Designing a minibinder for an archaeal oxidoreductase domain

The target is an NADP-dependent oxidoreductase domain-containing protein from Archaea. Its site spans helices carrying L85, R88, F89, S92 and the stretch from M143 to R159, along with loops carrying R70, W73 and D135 to A142. The structures and binding effects described here all come from prediction, not from measurement.

Target sequence: MSEELSIDYIDVYSPNGESAINQWVSDILAGIEPKVDSKIYHWVHIRDADSAHRVLSNNGIKGRFQLCGRRAWTQQMVVDEIRRLWTRFENSINHSHTIDSLSEAPSPAAVQYSGERRRPDLAPLHNALVECGTDGWRPMTAMRVGLMECIAHSFEQIRS

The starting binder has 63 residues and meets the site with two helices and the loop between them.

Starting binder: VNFFDDDISEEQFEYLSRVFFFSPSVSVLVDDDDDDDISAAEAAAAYRNAYRALRLVYRLINQ

A model of the two together, with the target as the first chain:
């Protein structure tokens, strides 16, 4: 009996999900300061996780894999990014953009690895994806893009 | 499938990306530190993801 394909999703978020990200988005839109702690996440968008699952499944890959994002995120840096994106969204609704409010901002810098960080070994997932003819495990949804989707979905629910 | 020809011009995409993502540059659409080696396929995926997000936001604001 062949082993089945099983992928453990770790720190996967979606725009309409129930992750910590979705709670932070909801809090910020409601004017509530999100509660954060020191836990490090390796966030990855559900679209990227499902894409990897589909590639492995379509190529008959079997076995158990762990999946998470490649870079570490502090909770505060994600909250700060949500707040920056919400300000832009809110200014567009209220037609209140200024020269300063439209200034460019770089994406948040990666968290420095200290060697104490606990992330799954992504090499098995990466290697399996390469064997399927891809560039390996390379999430393609930037946090900034995924967070804007989360904001939009939360805003739509509030407005209804 | 030509995603960009259906609904949004390149000029509109750059404008929306400036307003909502702080830059017209693809570099803000990628998180990895090795972004100087973005392949054509990766760039296309980044644009599709950004387009999806921007279309959703734009629809909510302009209904």
């Amino acid at each position: 009996m062949s082993e089945e394909l099983s992928i453990d999703y770790i720190d996967v978020y979606s725009p309409n999900g129930e992750s910590a990200i979705n709670q932070w988005v909801s809090d910020i839109l409601a004017g509530i300061e999100p509660k954060v702690d020191s836990k490090i996440y390796h966030w990855v968008h559900i679209r990227d996780a499902d894409s990897a699952h589909r590639v492995l499944s379509n190529n008959g890959i079997k076995g158990r894999f762990q999946l998470c994002g490649r870079r570490a995120w502090t909770q505060q840096m994600v909250v700060d990014e949500i707040r920056r994106l919400w300000t832009r969204f809110e200014n567009s609704i209220n037609h209140s953009h200024t020269i300063d409010s439209l200034s460019e901002a770089p994406s948040p810098a990666a968290v420095q690895y200290s060697g104490e960080r606990r992330r799954p070994d992504l090499a098995p997932l990466h290697n399996a994806l390469v064997e399927c003819g891809t560039d390996g495990w390379r999430p393609m949804t930037a946090m900034r893009v995924g967070l804007m989707e989360c904001i939009a979905h939360s805003f739509e629910q509030i407005r209804s | 499938v030509n995603f960009f020809d259906d609904d949004i011009s390149e000029e509109q995409f750059e404008y929306l990306s400036r307003v909502f993502f702080f830059s017209p540059s693809v570099s803000v659409l990628v998180d990895d530190d090795d972004d100087d080696d973005i392949s054509a396929a990766e760039a296309a995926a980044a644009y599709r993801n950004a387009y999806r997000a921007l279309r959703l936001v734009y629809r909510l604001i302009n209904q």

Each step mutates the baseline, the best design so far. Mutations are always in the binder.

The first step makes F22->A and L29->P, and comes out behind in the prediction. The loop residue F22 lies against target R84, L85, R88, E104, A105 and R144, whereas alanine only grazes R88 and A105. Proline gives up the light touch of L29 near target A142. The binder also shifts, and its D31 loses target W73, A142 and a hydrogen bond to the M143 backbone. Either mutation could be responsible.

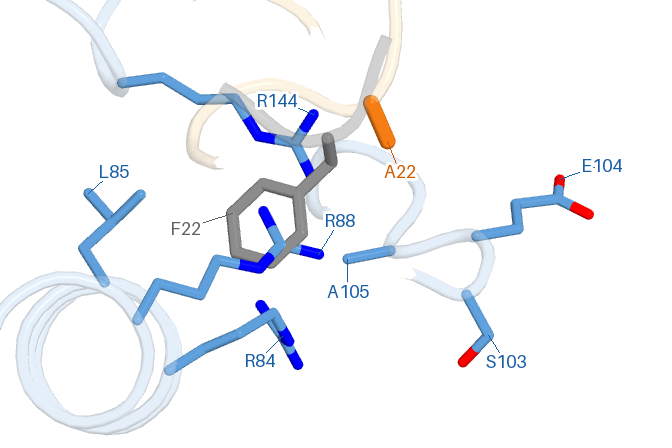
F22->A near target R84, R88 and R144, with the old side chain in gray, the new one in orange and target residues in blue. In every panel, a dashed line is a polar contact in that particular model; the text counts only contacts that most of the models share.

Next come L56->E and I61->L, both in helix 2. Predicted affinity is far lower, and the binder has no reliable placement. Before the change, L56 brushes target E149, A152 and H153, while I61 rests on F89 and S92. Glutamate may be repelled by the target's E149, or leucine may fit less well than isoleucine.

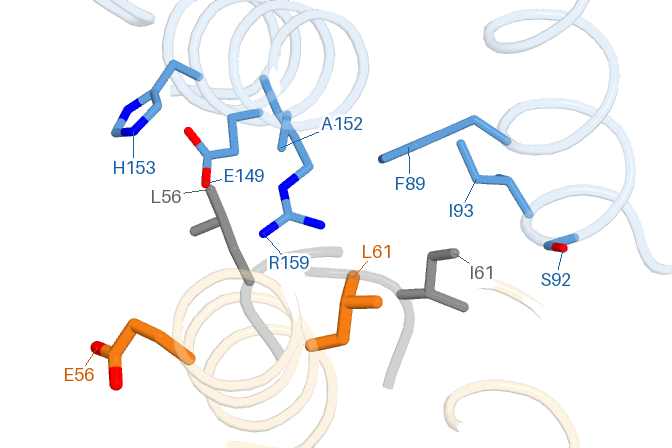
I61->L and L56->E overlaid on the baseline pose, with target F89, S92, E149 and A152.

A50->W with R59->D is expected to hurt badly. No dependable complex emerges, so the clues lie in the old contacts. A50 sits just at the edge of target V145, where tryptophan may lack room. R59 forms a salt bridge with target E156, and aspartate would turn that attraction into repulsion.

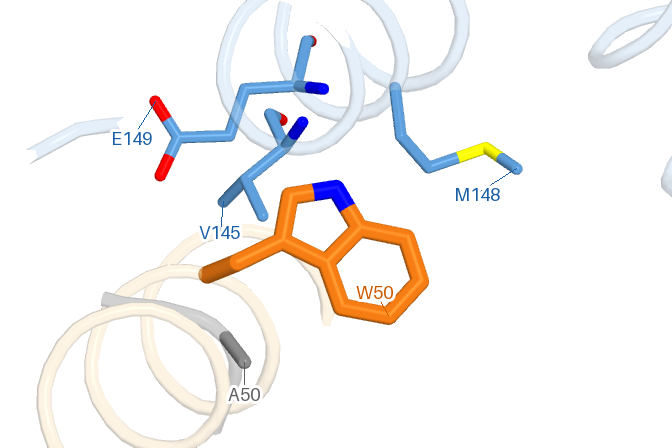
A50->W overlaid on the baseline pose, with target V145, M148 and E149.

The fourth step pairs F20->N with A53->R and comes out far behind in the prediction, with the binding position uncertain. F20, in helix 1, covers target F89, S92 and M148, a largely nonpolar surface that asparagine would cover poorly. A53, in helix 2, touches target E149. Arginine offers the opposite charge there, but may be too long for the space.

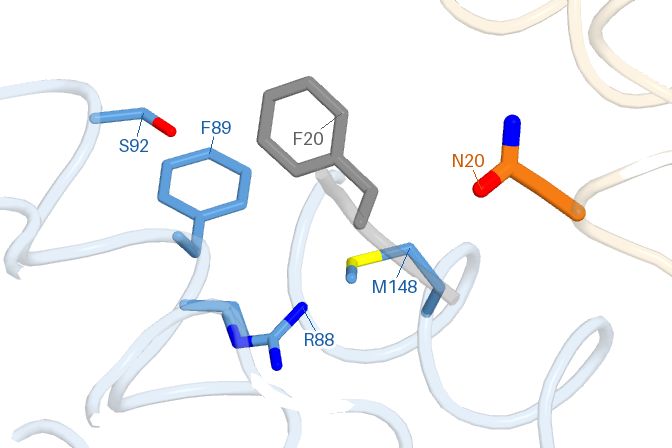
F20->N overlaid on the baseline pose, with target R88, F89, S92 and M148.

With A50->G and R59->F, predicted affinity is much lower, and the model cannot settle on a complex. Glycine tends to weaken a helix, and phenylalanine cannot form a salt bridge with target E156. Both replacements of R59 remove that pairing, which suggests it matters, though A50 changes each time too.

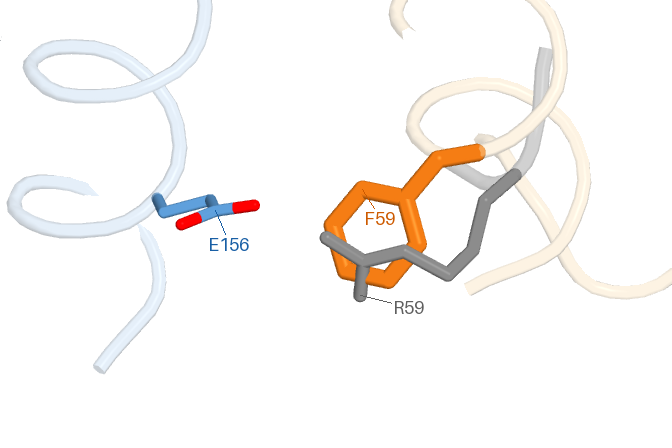
R59->F beside target E156.

E42->M and I61->N, at opposite ends of helix 2, are expected to hurt severely. The resulting arrangement is too uncertain to read. In the baseline, E42 lies against target M140 and pairs with R138, despite the like charge of D135 nearby. Methionine removes both the attraction and the repulsion, while asparagine puts a polar group where I61 meets target F89.

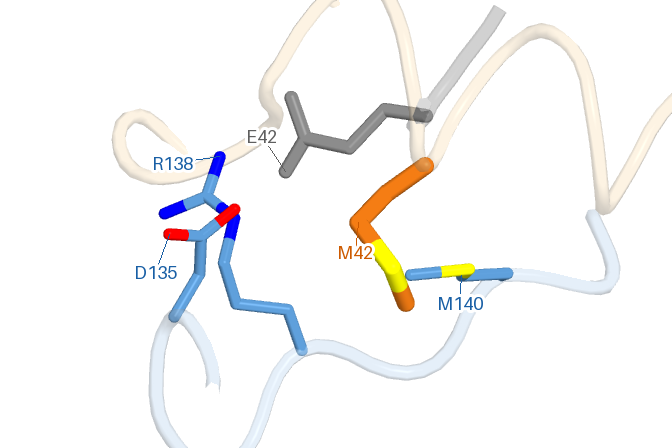
E42->M overlaid on the baseline pose, with target D135, R138 and M140.

The seventh step, F21->W with N49->S, gives lower predicted affinity. F21, in helix 1, nestles among target L85, R144, V145 and M148. The larger tryptophan turns toward R84, R88 and E104, roughly trading places with binder F22, which moves onto V145 and M148. In helix 2, N49 hydrogen bonds to target R47, T141 and the M140 backbone, and the shorter serine keeps none of these bonds. Either change could explain the loss.

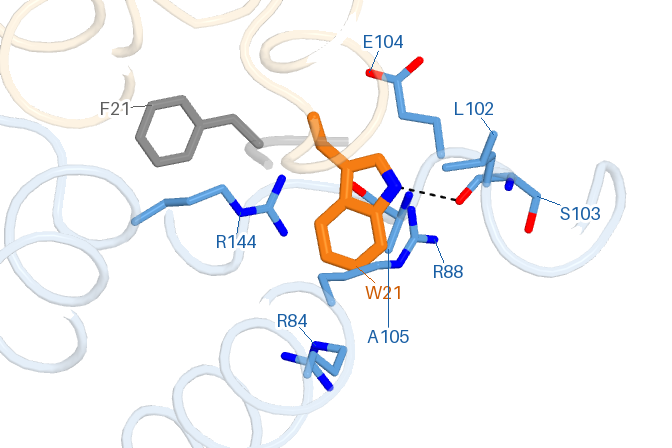
F21->W among target R84, R88, E104 and R144.

E42->R together with L60->S comes out well behind in the prediction, by a wide margin and without a trustworthy pose. Arginine would face target R138 with a like charge. Near the end of helix 2, L60 rests against target F89, A152, F155 and E156, and a small polar serine would probably leave that surface uncovered.

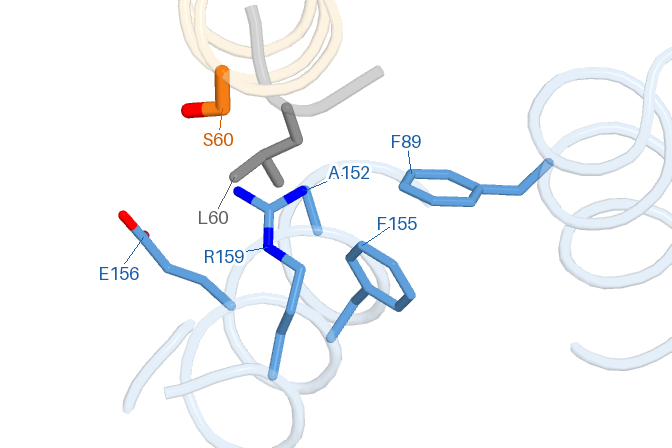
L60->S overlaid on the baseline pose, with target F89, A152, F155 and E156.

The ninth step makes I38->L and A53->V, and predicted affinity is higher. Alanine contacts only target E149, but valine also reaches V145 and M148, plausibly filling a small nonpolar gap. In the loop, L38 lies against target R138, where isoleucine had no lasting contact. Binder I61 gains target I93 as well, and Q63 gains R159. The credit cannot be divided, and both mutations enter the baseline.

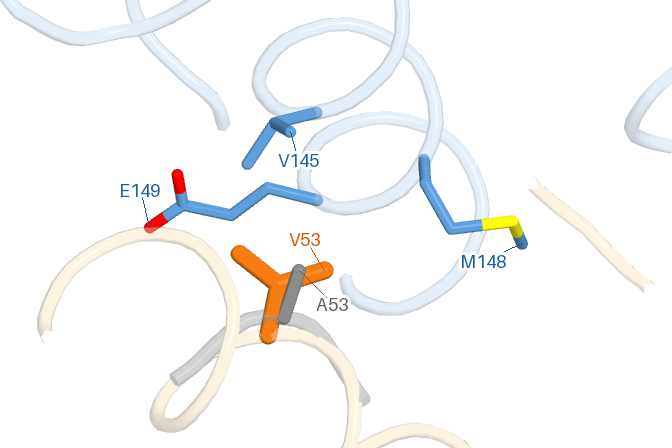
A53->V against target V145, M148 and E149.

V19->M with D31->I brings a much lower predicted affinity. Position 19 keeps its backbone hydrogen bond to target R88, while its side chain trades L102 for H97. The bigger change is in the loop. D31 sits against target W73, A142 and M143 and hydrogen bonds to the M143 backbone. Isoleucine has no polar side chain to make that bond and only skims A142, making it the likelier cause.

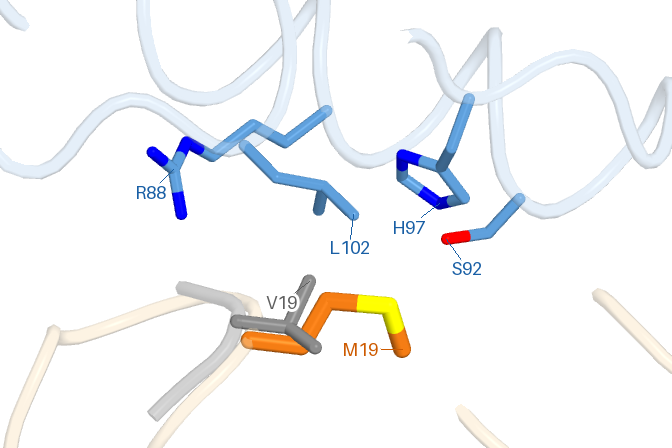
V19->M near target R88, H97 and L102.

The following step tries L56->M and L60->W. It comes out far behind in the prediction, and no clear binding mode is found. L56 touches target A152, and methionine is a mild substitution for it. Tryptophan is much bulkier than L60 and may not fit between target F89, A152 and F155. Together with the serine variant, this hints that position 60 needs a medium-sized nonpolar residue.

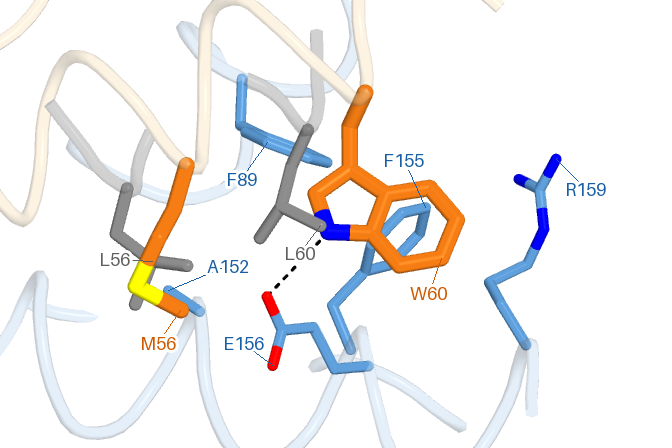
L60->W and L56->M with target F89, A152, F155 and E156.

V19->L and F20->P are expected to hurt greatly, and the binder's location becomes uncertain. Proline removes the ring that covers target R88, F89, S92 and M148. It may also distort helix 1 just where position 19 makes its backbone bond to R88. Leucine looks like the gentler change, though it is not tested alone.

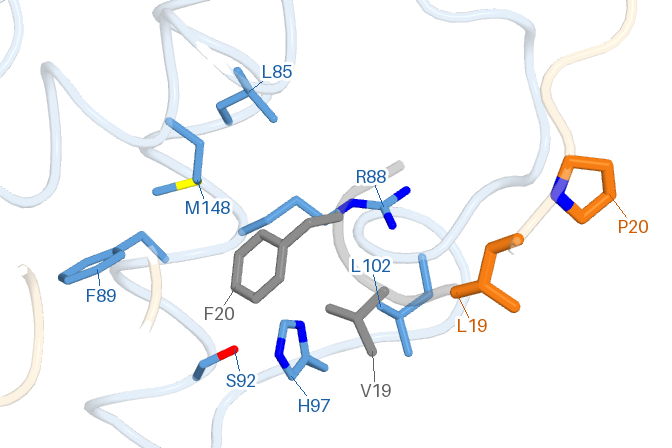
F20->P and V19->L overlaid on the baseline pose, with target R88, F89, L102 and M148.

For F22->L with D31->K, predicted affinity is lower. Leucine keeps target R88, exchanging R84 and E104 for A105 and R144. Lysine abandons the contacts of D31 and brings a positive charge close to target R138. Binder D32 takes over at target A142 and the M143 backbone, which suggests that this spot favors an acidic group. Farther along, binder L38 loses target R138, and S39 and E42 lose D135.

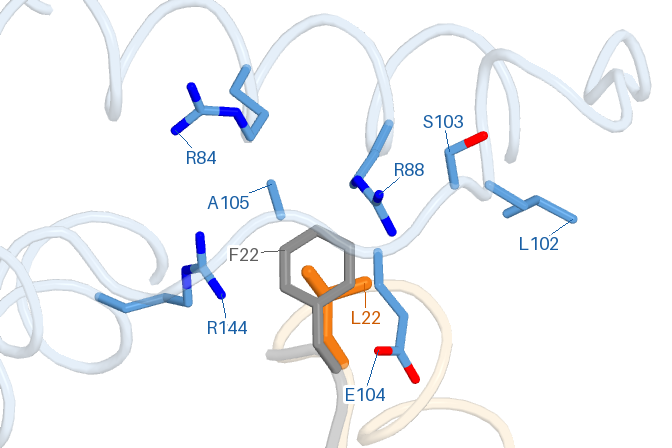
F22->L near target R88, A105 and R144.

Two loop mutations, D36->R and D37->P, come out ahead in the prediction. D36 forms a salt bridge with target R138. Its replacement lies along R138 and hydrogen bonds to it through the binder's backbone, despite their like charges. Position 37 makes only glancing contact before and after, though proline may stiffen the loop. Binder D31, L38 and L56 gain target R71, M140 and H153, respectively, while D33 loses its salt bridge to R70. Charge pairing does not explain this result, but a better loop shape might. Both mutations are carried forward.

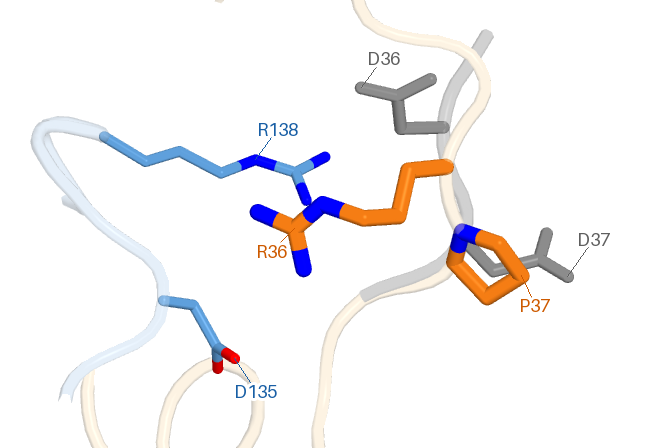
D36->R and D37->P beside target D135 and R138.

A44->E with L56->R leaves predicted affinity about the same. Position 44, in helix 2, has no regular contact with the target in either form. R56 keeps the leucine's contacts with target A152 and H153, adding a hydrogen bond to H153 and a salt bridge to E156. Such bonds may gain little when water competes for them. The baseline stays.

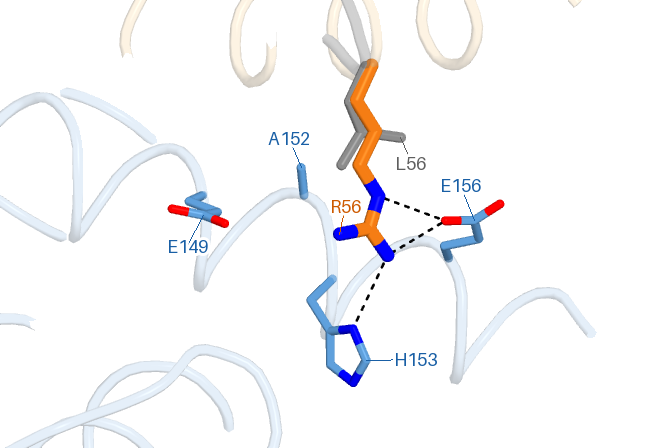
L56->R with target A152, H153 and E156.

Y15->E, again with L56->R, comes out level in the prediction. Position 15, in helix 1, stays clear of the target, and R56 once more pairs with target E156. Seeing this with two different partner mutations suggests that arginine is tolerated at 56 but offers no advantage. Neither mutation is kept.

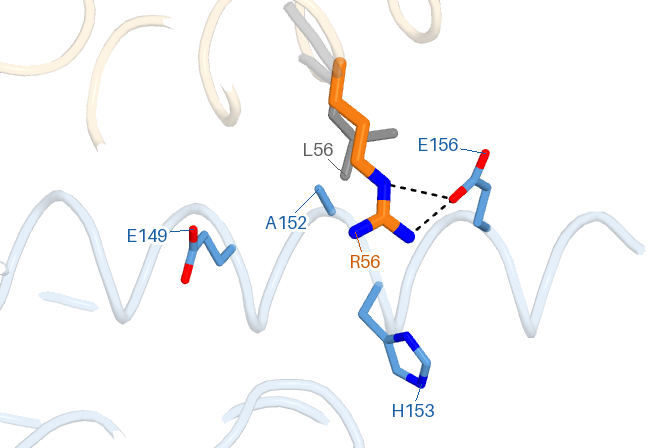
L56->R beside target E149, A152, H153 and E156.

F22->G and V28->A, both in the loop, are expected to help. Glycine gives up the ring's contacts with target R88, E104, A105 and R144. V28 only grazes target A142, whereas A28 makes a backbone hydrogen bond to R144. Binder R36 also gains a bond to the target's D135 backbone, while D31 loses R71. Smaller residues may let the loop settle differently, although the contacts alone do not explain the gain. F22 is evidently dispensable here, so the earlier losses with alanine and leucine may owe more to their partner mutations. Both changes join the baseline.

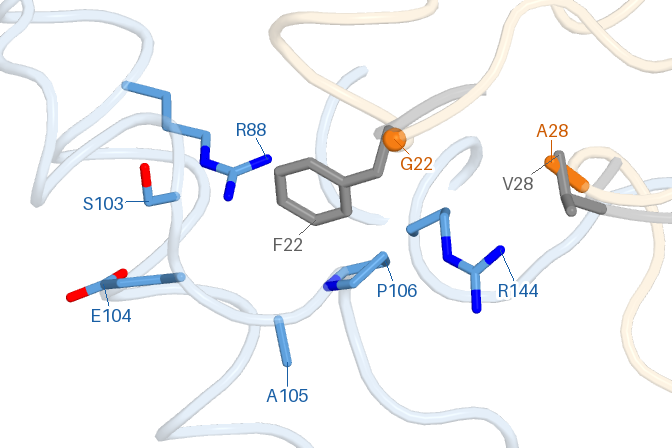
F22->G and V28->A near target R88, E104, A105 and R144.

That design is the best overall. It carries F22->G, V28->A, D36->R, D37->P, I38->L and A53->V, and comes out far ahead of the start in the prediction, with a confidently modelled interface.

Final binder: VNFFDDDISEEQFEYLSRVFFGSPSVSALVDDDDDRPLSAAEAAAAYRNAYRVLRLVYRLINQ

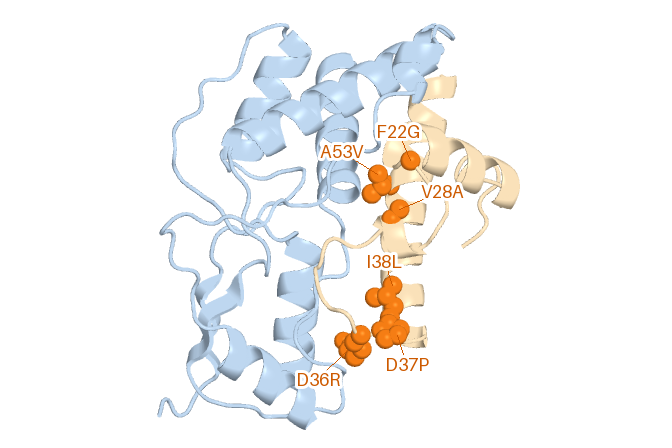
The final complex, with the target in pale blue, the binder in pale orange and side chains that differ from the start as orange spheres.

Because the mutations come in pairs, the lessons for single positions are inferences. The predictions favor a nonpolar core over target F89, V145, M148, A152 and F155. The binder supplies it with phenylalanines at 20 and 21, valines at 53 and 57, leucine at 60 and isoleucine at 61. Around that core they favor specific polar partners: binder D31 at the target's M143 backbone, E42 at R138, N49 at R47 and T141, and R59 at E156.

In the loop, the predictions favor G22 with A28, R36 with P37, and L38 against target R138 and M140. Position 56 accepts leucine or arginine. They argue against polar residues or proline in the core, tryptophan at 21, 50 or 60, reversed charges at 42 or 59, and losing the aspartate at 31.